# Mutating a nanobody against the ancillary SecYEG translocon subunit

The target was the ancillary SecYEG translocon subunit from Enterobacteriaceae.

Target sequence: MPADSKNTYGAFASLELAQQFVDKNDLQNAEKQLQQGLTAASDDNLKSVINMRLARVQLQLKQPDAALKTLDAVKGEGWTAIVADLRGEILLSKGDKQGRKQHGKRREKRCLTGAQRNDAYENK

Starting nanobody, numbered sequentially rather than by an antibody scheme: QLQLVESGGGLVQAGGSMRLSCAASGTISNDIIGWHRQAPGKQRELVAKIFGGSISYDDSVKGRFTISRDNTKNTVYLQMNSLKVEDTAVYYCAAIDVRSPFRLYWGQGTQVTVSS

Computed backbone of the complex, before any changes:
């Protein structure tokens, strides 16, 4: 019903639907739901969360340039560290084809158990 | 893996007050926390949300409901004053983890019944 858009297309509903689609590995519909949620969000912090999750989905869709563009829409001092972490992950993904040489030289997973390198303690 | 547990619901007379609690199993200081409610036969609706210093309310509860957070207890509260019969619903706490992968978590809900 188009007259009840606030309750039907709320930002939390879009995030939940997107999460359900991601759980089913339906990344294209997850992206669609996040784009709809972005239109419905009424505050900058909720828009920022939606953009961060959208960038993650775009990375999973093998669209790292789109993911970087989406991250550029996230503004605000409180988001700087979180954006930097995800931007780094996206850039690393772009460089994995170029970065194989670095991993081949020193990676313990190839030659040794990775416990010290990975700090493989399992926390509960 | 974040678990959310709501408590504090029950029966209250119209005009009365009630405080709901949402206890989290882990740190939620950087999460967006929202209270939602769902009345019988109706769609779930966002009532209030908090993220850092940013708070917002649905128009139907402004001035009557107050959301707050105690980071030392990993708990979010919804203080409900001047309750109306129309506030009768199951109230759900939701949290959006703003760290990767930005998961959404829901509690199981607590019933609030407002009698006239």
């Amino acid at each position: 019903m188009p007259a009840d858009s606030k309750n039907t297309y709320g930002a939390f509903a879009s995030l939940e639907l997107a999460q359900q689609f991601v759980d089913k590995n339906d990344l294209q519909n997850a992206e669609k739901q996040l784009q709809q949620g972005l239109t419905a969000a009424s505050d900058d912090n909720l828009k920022s969360v939606i953009n961060m999750r959208l960038a993650r989905v775009q990375l999973q869709l093998k669209q790292p340039d789109a993911a970087l563009k989406t991250l550029d829409a996230v503004k605000g001092e409180g988001w700087t560290a979180i954006v930097a972490d995800l931007r780094g992950e996206i850039l690393l993904s772009k460089g994995d084809k170029q970065g194989r040489k670095q991993h081949g030289k020193r990676r313990e997973k190839r030659c040794l158990t990775g416990a010290q390198r990975n700090d493989a303690y399992e926390n509960k | 893996q974040l678990q959310l547990v709501e408590s504090g619901g029950g029966l209250v007379q119209a005009g009365g007050s009630m405080r709901l609690s949402c206890a989290a199993s882990g740190t939620i200081s950087n999460d967006i926390i929202g209270w939602h409610r769902q009345a019988p036969g109706k769609q779930r609706e966002l009532v209030a949300k908090i993220f850092g210093g940013s708070i917002s309310y649905d128009d139907s509860v402004k001035g009557r409901f107050t959301i707050s957070r105690d980071n030392t207890k990993n708990t979010v509260y919804l203080q409900m004053n001047s309750l109306k019969v129309e506030d009768t619903a199951v109230y759900y706490c939701a949290a959006i983890d703003v760290r990767s992968p930005f998961r959404l978590y829901w509690g199981q809900g607590t019933q609030v019944t407002v009698s006239s």

All structures and binding effects described here came from computation, not from measurement.

## Isoleucine 96 to phenylalanine

In the starting design, which served as the first reference, Ile96 of the binder's CDR3 loop rested against target Phe12, Leu15 and Val49. In predicted binding, mutating it to phenylalanine was a step backward. The variant could not be placed reliably on the target, leaving the cause unclear, and the reference stayed.

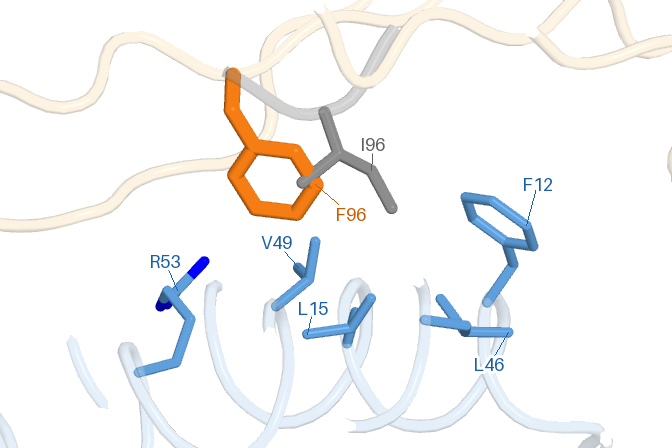
Isoleucine 96 to phenylalanine, with the old side chain in gray, the new one in orange, and target Phe12, Leu15, Leu46, Val49 and Arg53 in blue. In every panel, a dashed line is a polar contact in that particular model; a bond that most other predictions lack is treated as absent in the text.

## Phenylalanine 102 to tyrosine and leucine 104 to asparagine

In CDR3, Phe102 touched target Met52, Arg53 and Ile82, while Leu104 touched target Phe12, Leu15 and Glu16. Their backbones hydrogen-bonded to target Arg53 and Gln19, respectively. The predicted outcome of mutating both was a gain of affinity, and this variant became the reference.

Both backbone bonds survived. Tyr102 now lay against target Val22, and Asn104 hydrogen-bonded to target Arg53 and the backbone of Leu15. The backbones of binder Asp97 and Ser100 also engaged Arg53, although binder Phe51 left target Trp79. The richer polar network probably helped, but neither mutation can be credited alone.

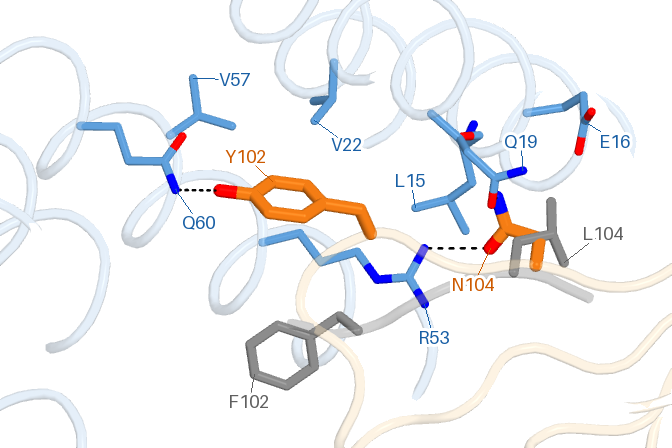
Phenylalanine 102 to tyrosine and leucine 104 to asparagine, near target Leu15, Gln19, Val22 and Arg53.

## Aspartate 58 to glycine and tyrosine 102 to phenylalanine

Asp58 in CDR2 had no lasting contact with the target, while Tyr102 met target Val22 and Arg53. The computed verdict on the pair was a large loss, and both were dropped.

Phe102 touched target Val22, Arg53, Arg56, Val57 and Gln60 but lacked the backbone bond to Arg53. Binder Ile32, Ala94 and Ile96 also lost hydrophobic contacts. The missing hydroxyl or a more flexible CDR2 could have been responsible.

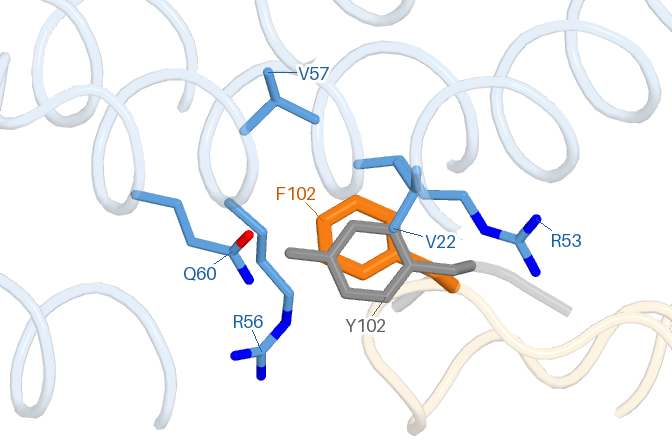
Tyrosine 102 to phenylalanine, with target Val22, Arg53, Arg56, Val57 and Gln60.

## Isoleucine 96 to methionine

The reference's Ile96 sat against target Phe12 and Leu15. With methionine introduced, the modelled affinity fell sharply, so isoleucine stayed. No dependable complex emerged to explain why, but being hydrophobic was apparently not enough at this position.

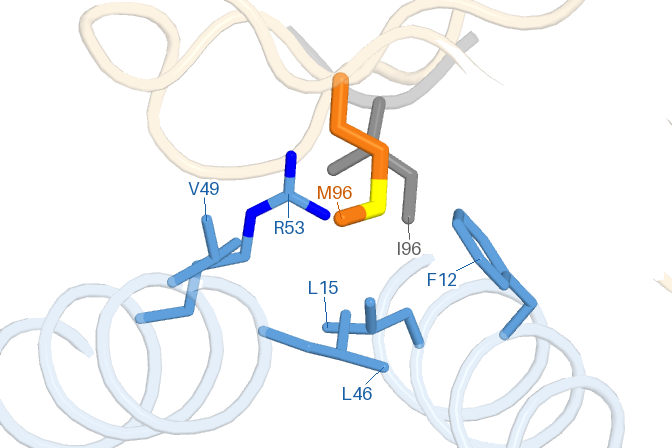
Isoleucine 96 to methionine, near target Phe12, Leu15 and Val49.

## Isoleucine 96 to phenylalanine and asparagine 104 to tyrosine

Binder Ile96 touched target Phe12 and Leu15, and Asn104 hydrogen-bonded to target Leu15, Gln19 and Arg53. Swapped into the reference, the two aromatic residues severely impaired predicted binding and were discarded. The binding geometry was uncertain, though a bulky tyrosine would plausibly struggle to reproduce asparagine's bonds.

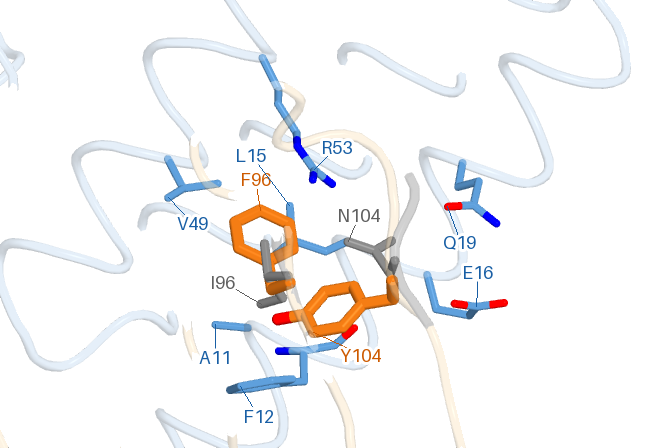
Isoleucine 96 to phenylalanine and asparagine 104 to tyrosine, overlaid on the reference's pose near target Phe12, Leu15, Gln19 and Arg53.

## Asparagine 104 to serine

The side chain of binder Asn104 bridged target Arg53 and the backbone of Leu15. Following its mutation to serine, the binder was expected to hold the target less tightly, and asparagine was kept.

Ser104 still bonded to target Arg53 and, through its backbone, Gln19. However, it lost Leu15 entirely, and binder Tyr102 lost its backbone bond to Arg53. Serine was probably too short to span the site.

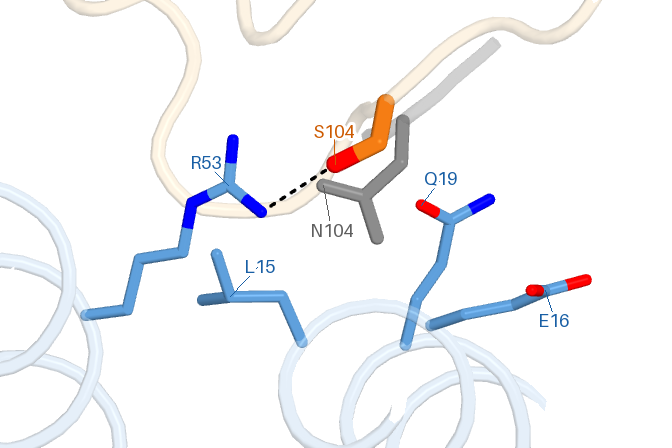
Asparagine 104 to serine, with target Leu15, Glu16, Gln19 and Arg53.

## Phenylalanine 51 to threonine and asparagine 104 to tyrosine

Phe51 in CDR2 leaned on target Asn45, while Asn104 tied CDR3 to target Leu15, Gln19 and Arg53. For predicted binding, this pair was a long step backward, and the reference stood. There was no trustworthy structure to inspect. Both variants carrying Tyr104 had fared badly, which cast suspicion on it, but neither tested it alone.

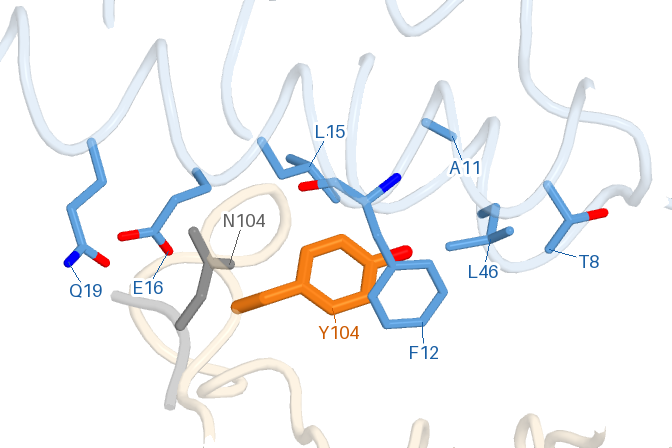
Asparagine 104 to tyrosine, superimposed on the reference's pose beside target Phe12, Leu15, Glu16 and Gln19.

## Isoleucine 96 to phenylalanine, alongside Tyr102 and Asn104

Binder Ile96 still lay against target Phe12 and Leu15. The prediction for phenylalanine in this background was a large gain of affinity, and the variant became the reference.

Phe96 touched the same two residues, but the binder shifted. Its Phe51 regained target Trp79, its Arg99 reached target Tyr121, and its Tyr102 traded target Val22 for Met52. Binder Ala94 and Ser100 lost their contacts. The same mutation had hurt the starting design, so the larger ring seemingly suited this hydrophobic patch only after the changes at 102 and 104.

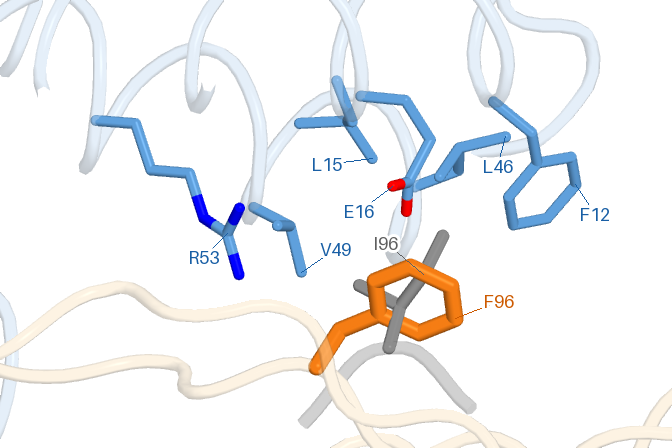
Isoleucine 96 to phenylalanine, with target Phe12, Leu15, Glu16, Leu46, Val49 and Arg53.

## Asparagine 104 to glycine

In the new reference, Asn104 hydrogen-bonded to target Glu16 as well as Leu15, Gln19 and Arg53. For glycine, the computed verdict was a heavy loss, and it was rejected. The model settled on no clear arrangement, but removing the side chain presumably dismantled most of that network.

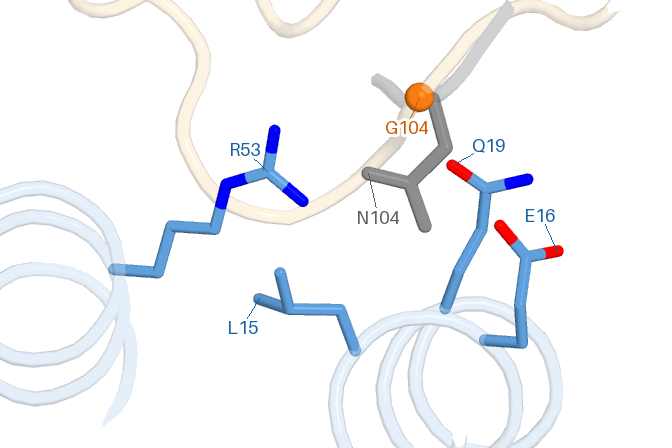
Asparagine 104 to glycine, laid onto the reference's pose with target Leu15, Glu16, Gln19 and Arg53.

## Isoleucine 32 to tyrosine

Ile32 in CDR1 nestled against target Asn45 and Val49. With tyrosine in its place, predicted affinity dropped steeply, and the reference was unchanged. Without a reliable bound structure, the contacts offered no explanation.

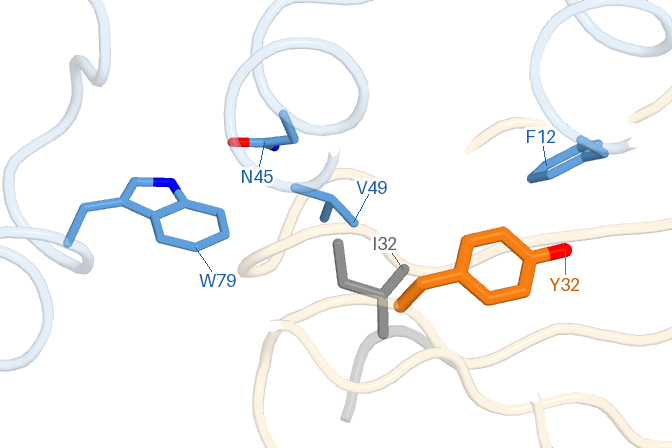
Isoleucine 32 to tyrosine, near target Phe12, Asn45, Val49 and Trp79.

## Isoleucine 32 to tyrosine and serine 100 to alanine

Binder Ile32 touched target Asn45 and Val49, whereas Ser100 in CDR3 no longer had a stable partner. Together, the mutations greatly weakened modelled binding and were set aside.

The binder moved, leaving Tyr32 touching only target Val49. Binder Gln43 and Asn104 gained packing against target Tyr9 and Leu15, respectively, but Phe96 lost Leu15. The shift may have seated that ring less well.

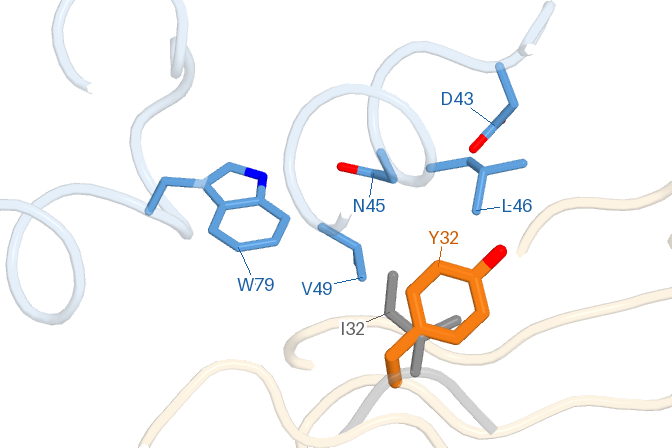
Isoleucine 32 to tyrosine, with target Asp43, Asn45, Leu46, Val49 and Trp79.

## Isoleucine 32 to tyrosine and arginine 99 to glycine

Binder Ile32 met target Asn45 and Val49. Arg99 in CDR3 lay along target Ile82 and Tyr121 and formed a salt bridge with Asp85. After both mutations, the nanobody was expected to bind far less tightly, so neither was kept.

Its placement was unresolved. Glycine cannot form a salt bridge, but Tyr32 alone had already caused a large loss, so the value of Arg99 remained unknown.

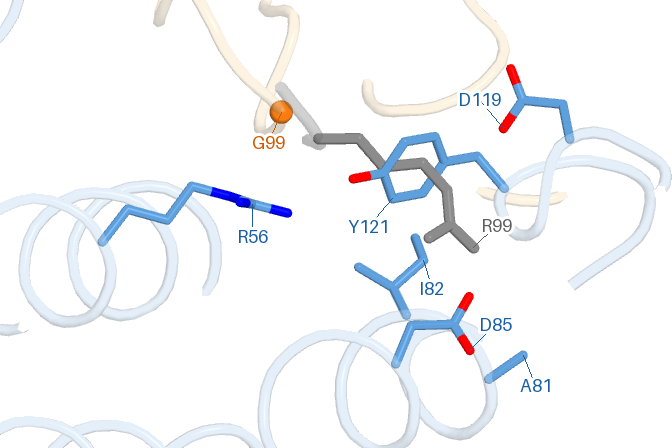
Arginine 99 to glycine, near target Ile82, Asp85 and Tyr121.

## Asparagine 30 to glycine and asparagine 104 to aspartate

Asn30 in CDR1 touched target Tyr121, and Asn104 bonded to target Leu15, Glu16, Gln19 and Arg53. In terms of computed binding, this variant was a major setback and was not carried forward. No convincing complex formed. A negative charge beside target Glu16 was one possible cause, although the glycine could also have contributed.

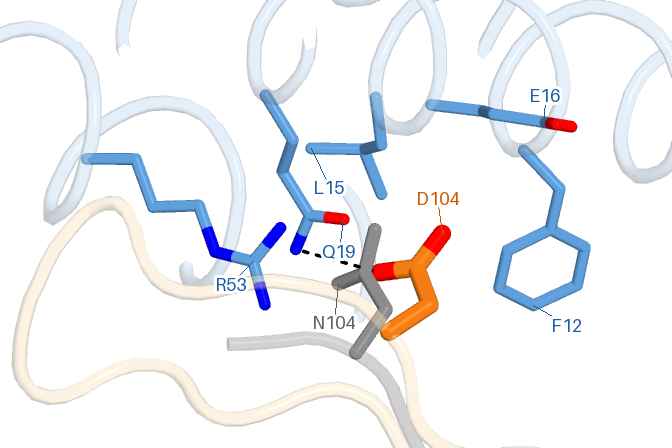
Asparagine 104 to aspartate, with target Phe12, Leu15, Glu16, Gln19 and Arg53.

## Arginine 103 to tyrosine

Arg103 in CDR3 rested on target Gln19, formed a salt bridge with Asp23 and bonded through its backbone to Arg53. The predicted result for tyrosine was a large loss of affinity, and arginine stayed. The new contacts could not be determined, but losing the positive charge opposite target Asp23 was a likely cost.

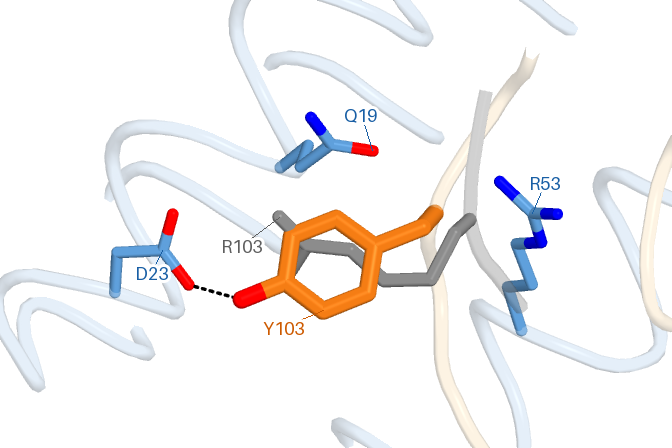
Arginine 103 to tyrosine, beside target Gln19, Asp23 and Arg53.

## Phenylalanine 96 to isoleucine and arginine 99 to phenylalanine

Binder Phe96 covered target Phe12 and Leu15, while Arg99 engaged target Ile82, Asp85 and Tyr121. The modelled verdict on mutating both was a steep loss, and the reference held.

The new side chains kept those packing partners, but the salt bridge to Asp85 vanished. The binder also shifted, its Tyr102 leaving target Met52, Arg53 and Arg56 for Val22. This partly reversed the rearrangement seen with Phe96, suggesting that the ring helped set the orientation, though the lost charge may have mattered too.

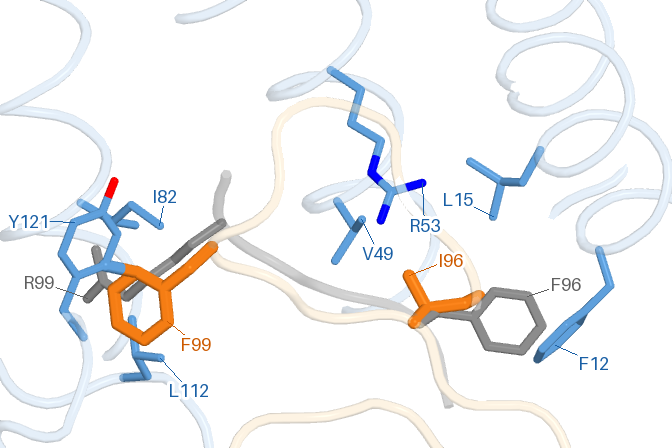
Phenylalanine 96 to isoleucine and arginine 99 to phenylalanine, near target Phe12, Leu15, Ile82 and Tyr121.

## Asparagine 104 to aspartate

The amide of binder Asn104 linked target Glu16, Arg53 and the Leu15 backbone. With aspartate as the only mutation, the binder was predicted to grip far less tightly, and asparagine remained.

No reliable structure resulted, but chemistry suggested a reason. Although similar in size, aspartate lacks the amide's ability to donate hydrogen bonds, and its charge would be expected to repel target Glu16.

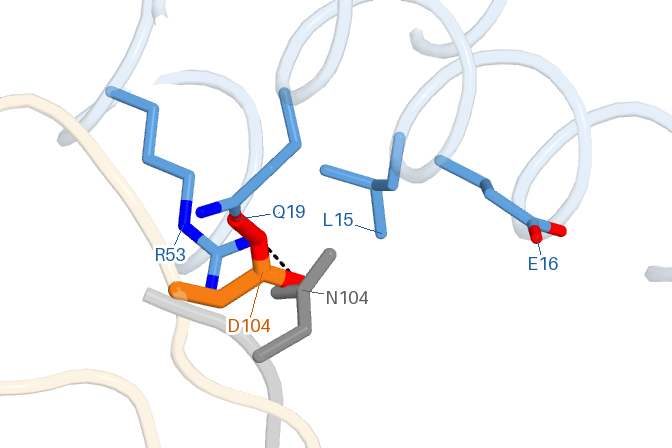
Asparagine 104 to aspartate, among target Leu15, Glu16, Gln19 and Arg53.

## Isoleucine 32 to tyrosine and glycine 53 to threonine

Binder Ile32 contacted target Asn45 and Val49, and Gly53 in CDR2 made no persistent contact. Placed in the reference, these mutations boosted predicted binding, and the variant became the new reference.

Tyr32 spread across target Phe12, Asn45, Leu46 and Val49 and hydrogen-bonded to Asp43. Binder Arg103 gained a bond to target Gln19, while Arg99 left target Tyr121. Since Tyr32 alone had fared badly, Thr53 evidently made the difference, despite having no steady target partner itself. It may have stiffened CDR2 in a way that accommodated the ring, but it was never tried alone.

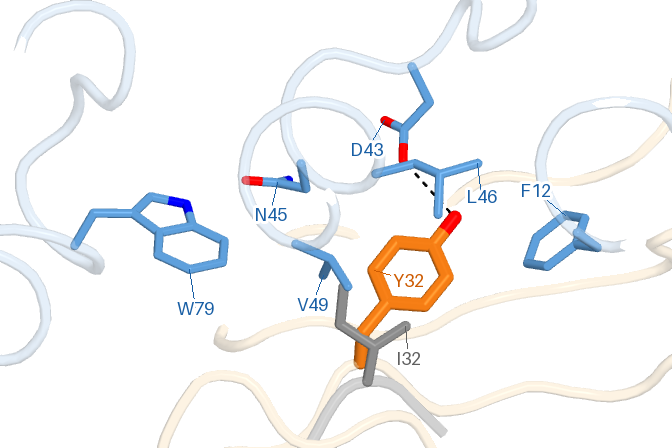
Isoleucine 32 to tyrosine, with target Phe12, Asp43, Asn45, Leu46, Val49 and Trp79.

## Aspartate 97 to proline

Asp97 in CDR3 hydrogen-bonded through its backbone to target Arg53. Following mutation to proline, the nanobody was expected to bind less tightly, and aspartate was retained. The backbone bond persisted, but binder Arg103 lost its hydrogen bond to target Gln19. Proline's rigid ring may have distorted the loop.

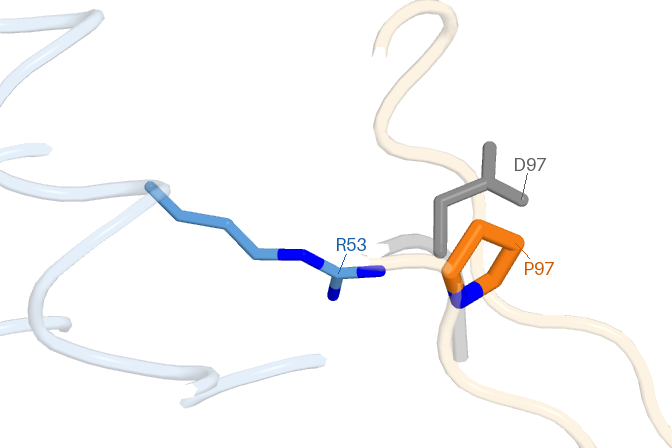
Aspartate 97 to proline, next to target Arg53.

## The best design and what the target wants

The best design combined isoleucine 32 to tyrosine, glycine 53 to threonine, isoleucine 96 to phenylalanine, phenylalanine 102 to tyrosine and leucine 104 to asparagine. Its predicted binding was far better than that of the starting nanobody, and its interface was modelled with confidence.

Final sequence: QLQLVESGGGLVQAGGSMRLSCAASGTISNDYIGWHRQAPGKQRELVAKIFGTSISYDDSVKGRFTISRDNTKNTVYLQMNSLKVEDTAVYYCAAFDVRSPYRNYWGQGTQVTVSS

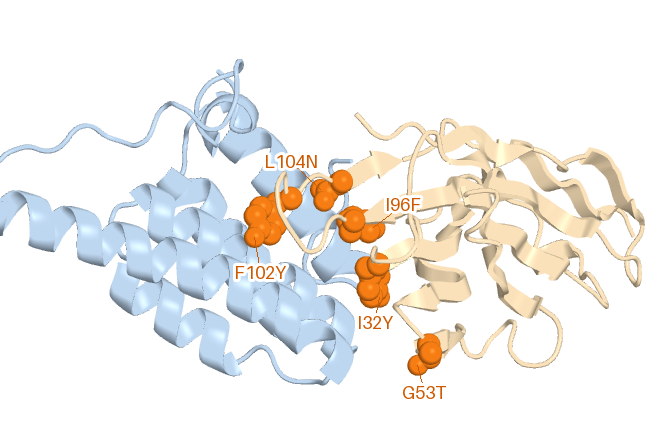
The final complex, with the target in pale blue, the binder in pale orange, and side chains that differ from the start as orange spheres.

The predictions favored aromatic cover for the target's hydrophobic helical surface: binder Phe96 on target Phe12 and Leu15, and binder Tyr32 across target Phe12, Leu46 and Val49, with a hydrogen bond to Asp43. Both depended on context. Phe96 helped only alongside Tyr102 and Asn104, and Tyr32 only with Thr53. Binder Tyr102 added packing against target Met52, Arg53 and Arg56, as did binder Phe51 and Val98 against target Trp79.

Around this packing, the predictions favored closely matched polar groups. Binder position 104 did best with asparagine, whose neutral amide could link target Glu16, Arg53 and the Leu15 backbone. The binder's arginines at 103 and 99 paired with target Asp23 and Asp85, with firmer evidence for Arg103, and the CDR3 backbone held target Arg53.

They argued against shortening or acidifying binder position 104, and probably against tyrosine there. They also disfavored methionine at 96, proline at 97, tyrosine at 103, and adding the rings at 32 or 96 without their supporting mutations.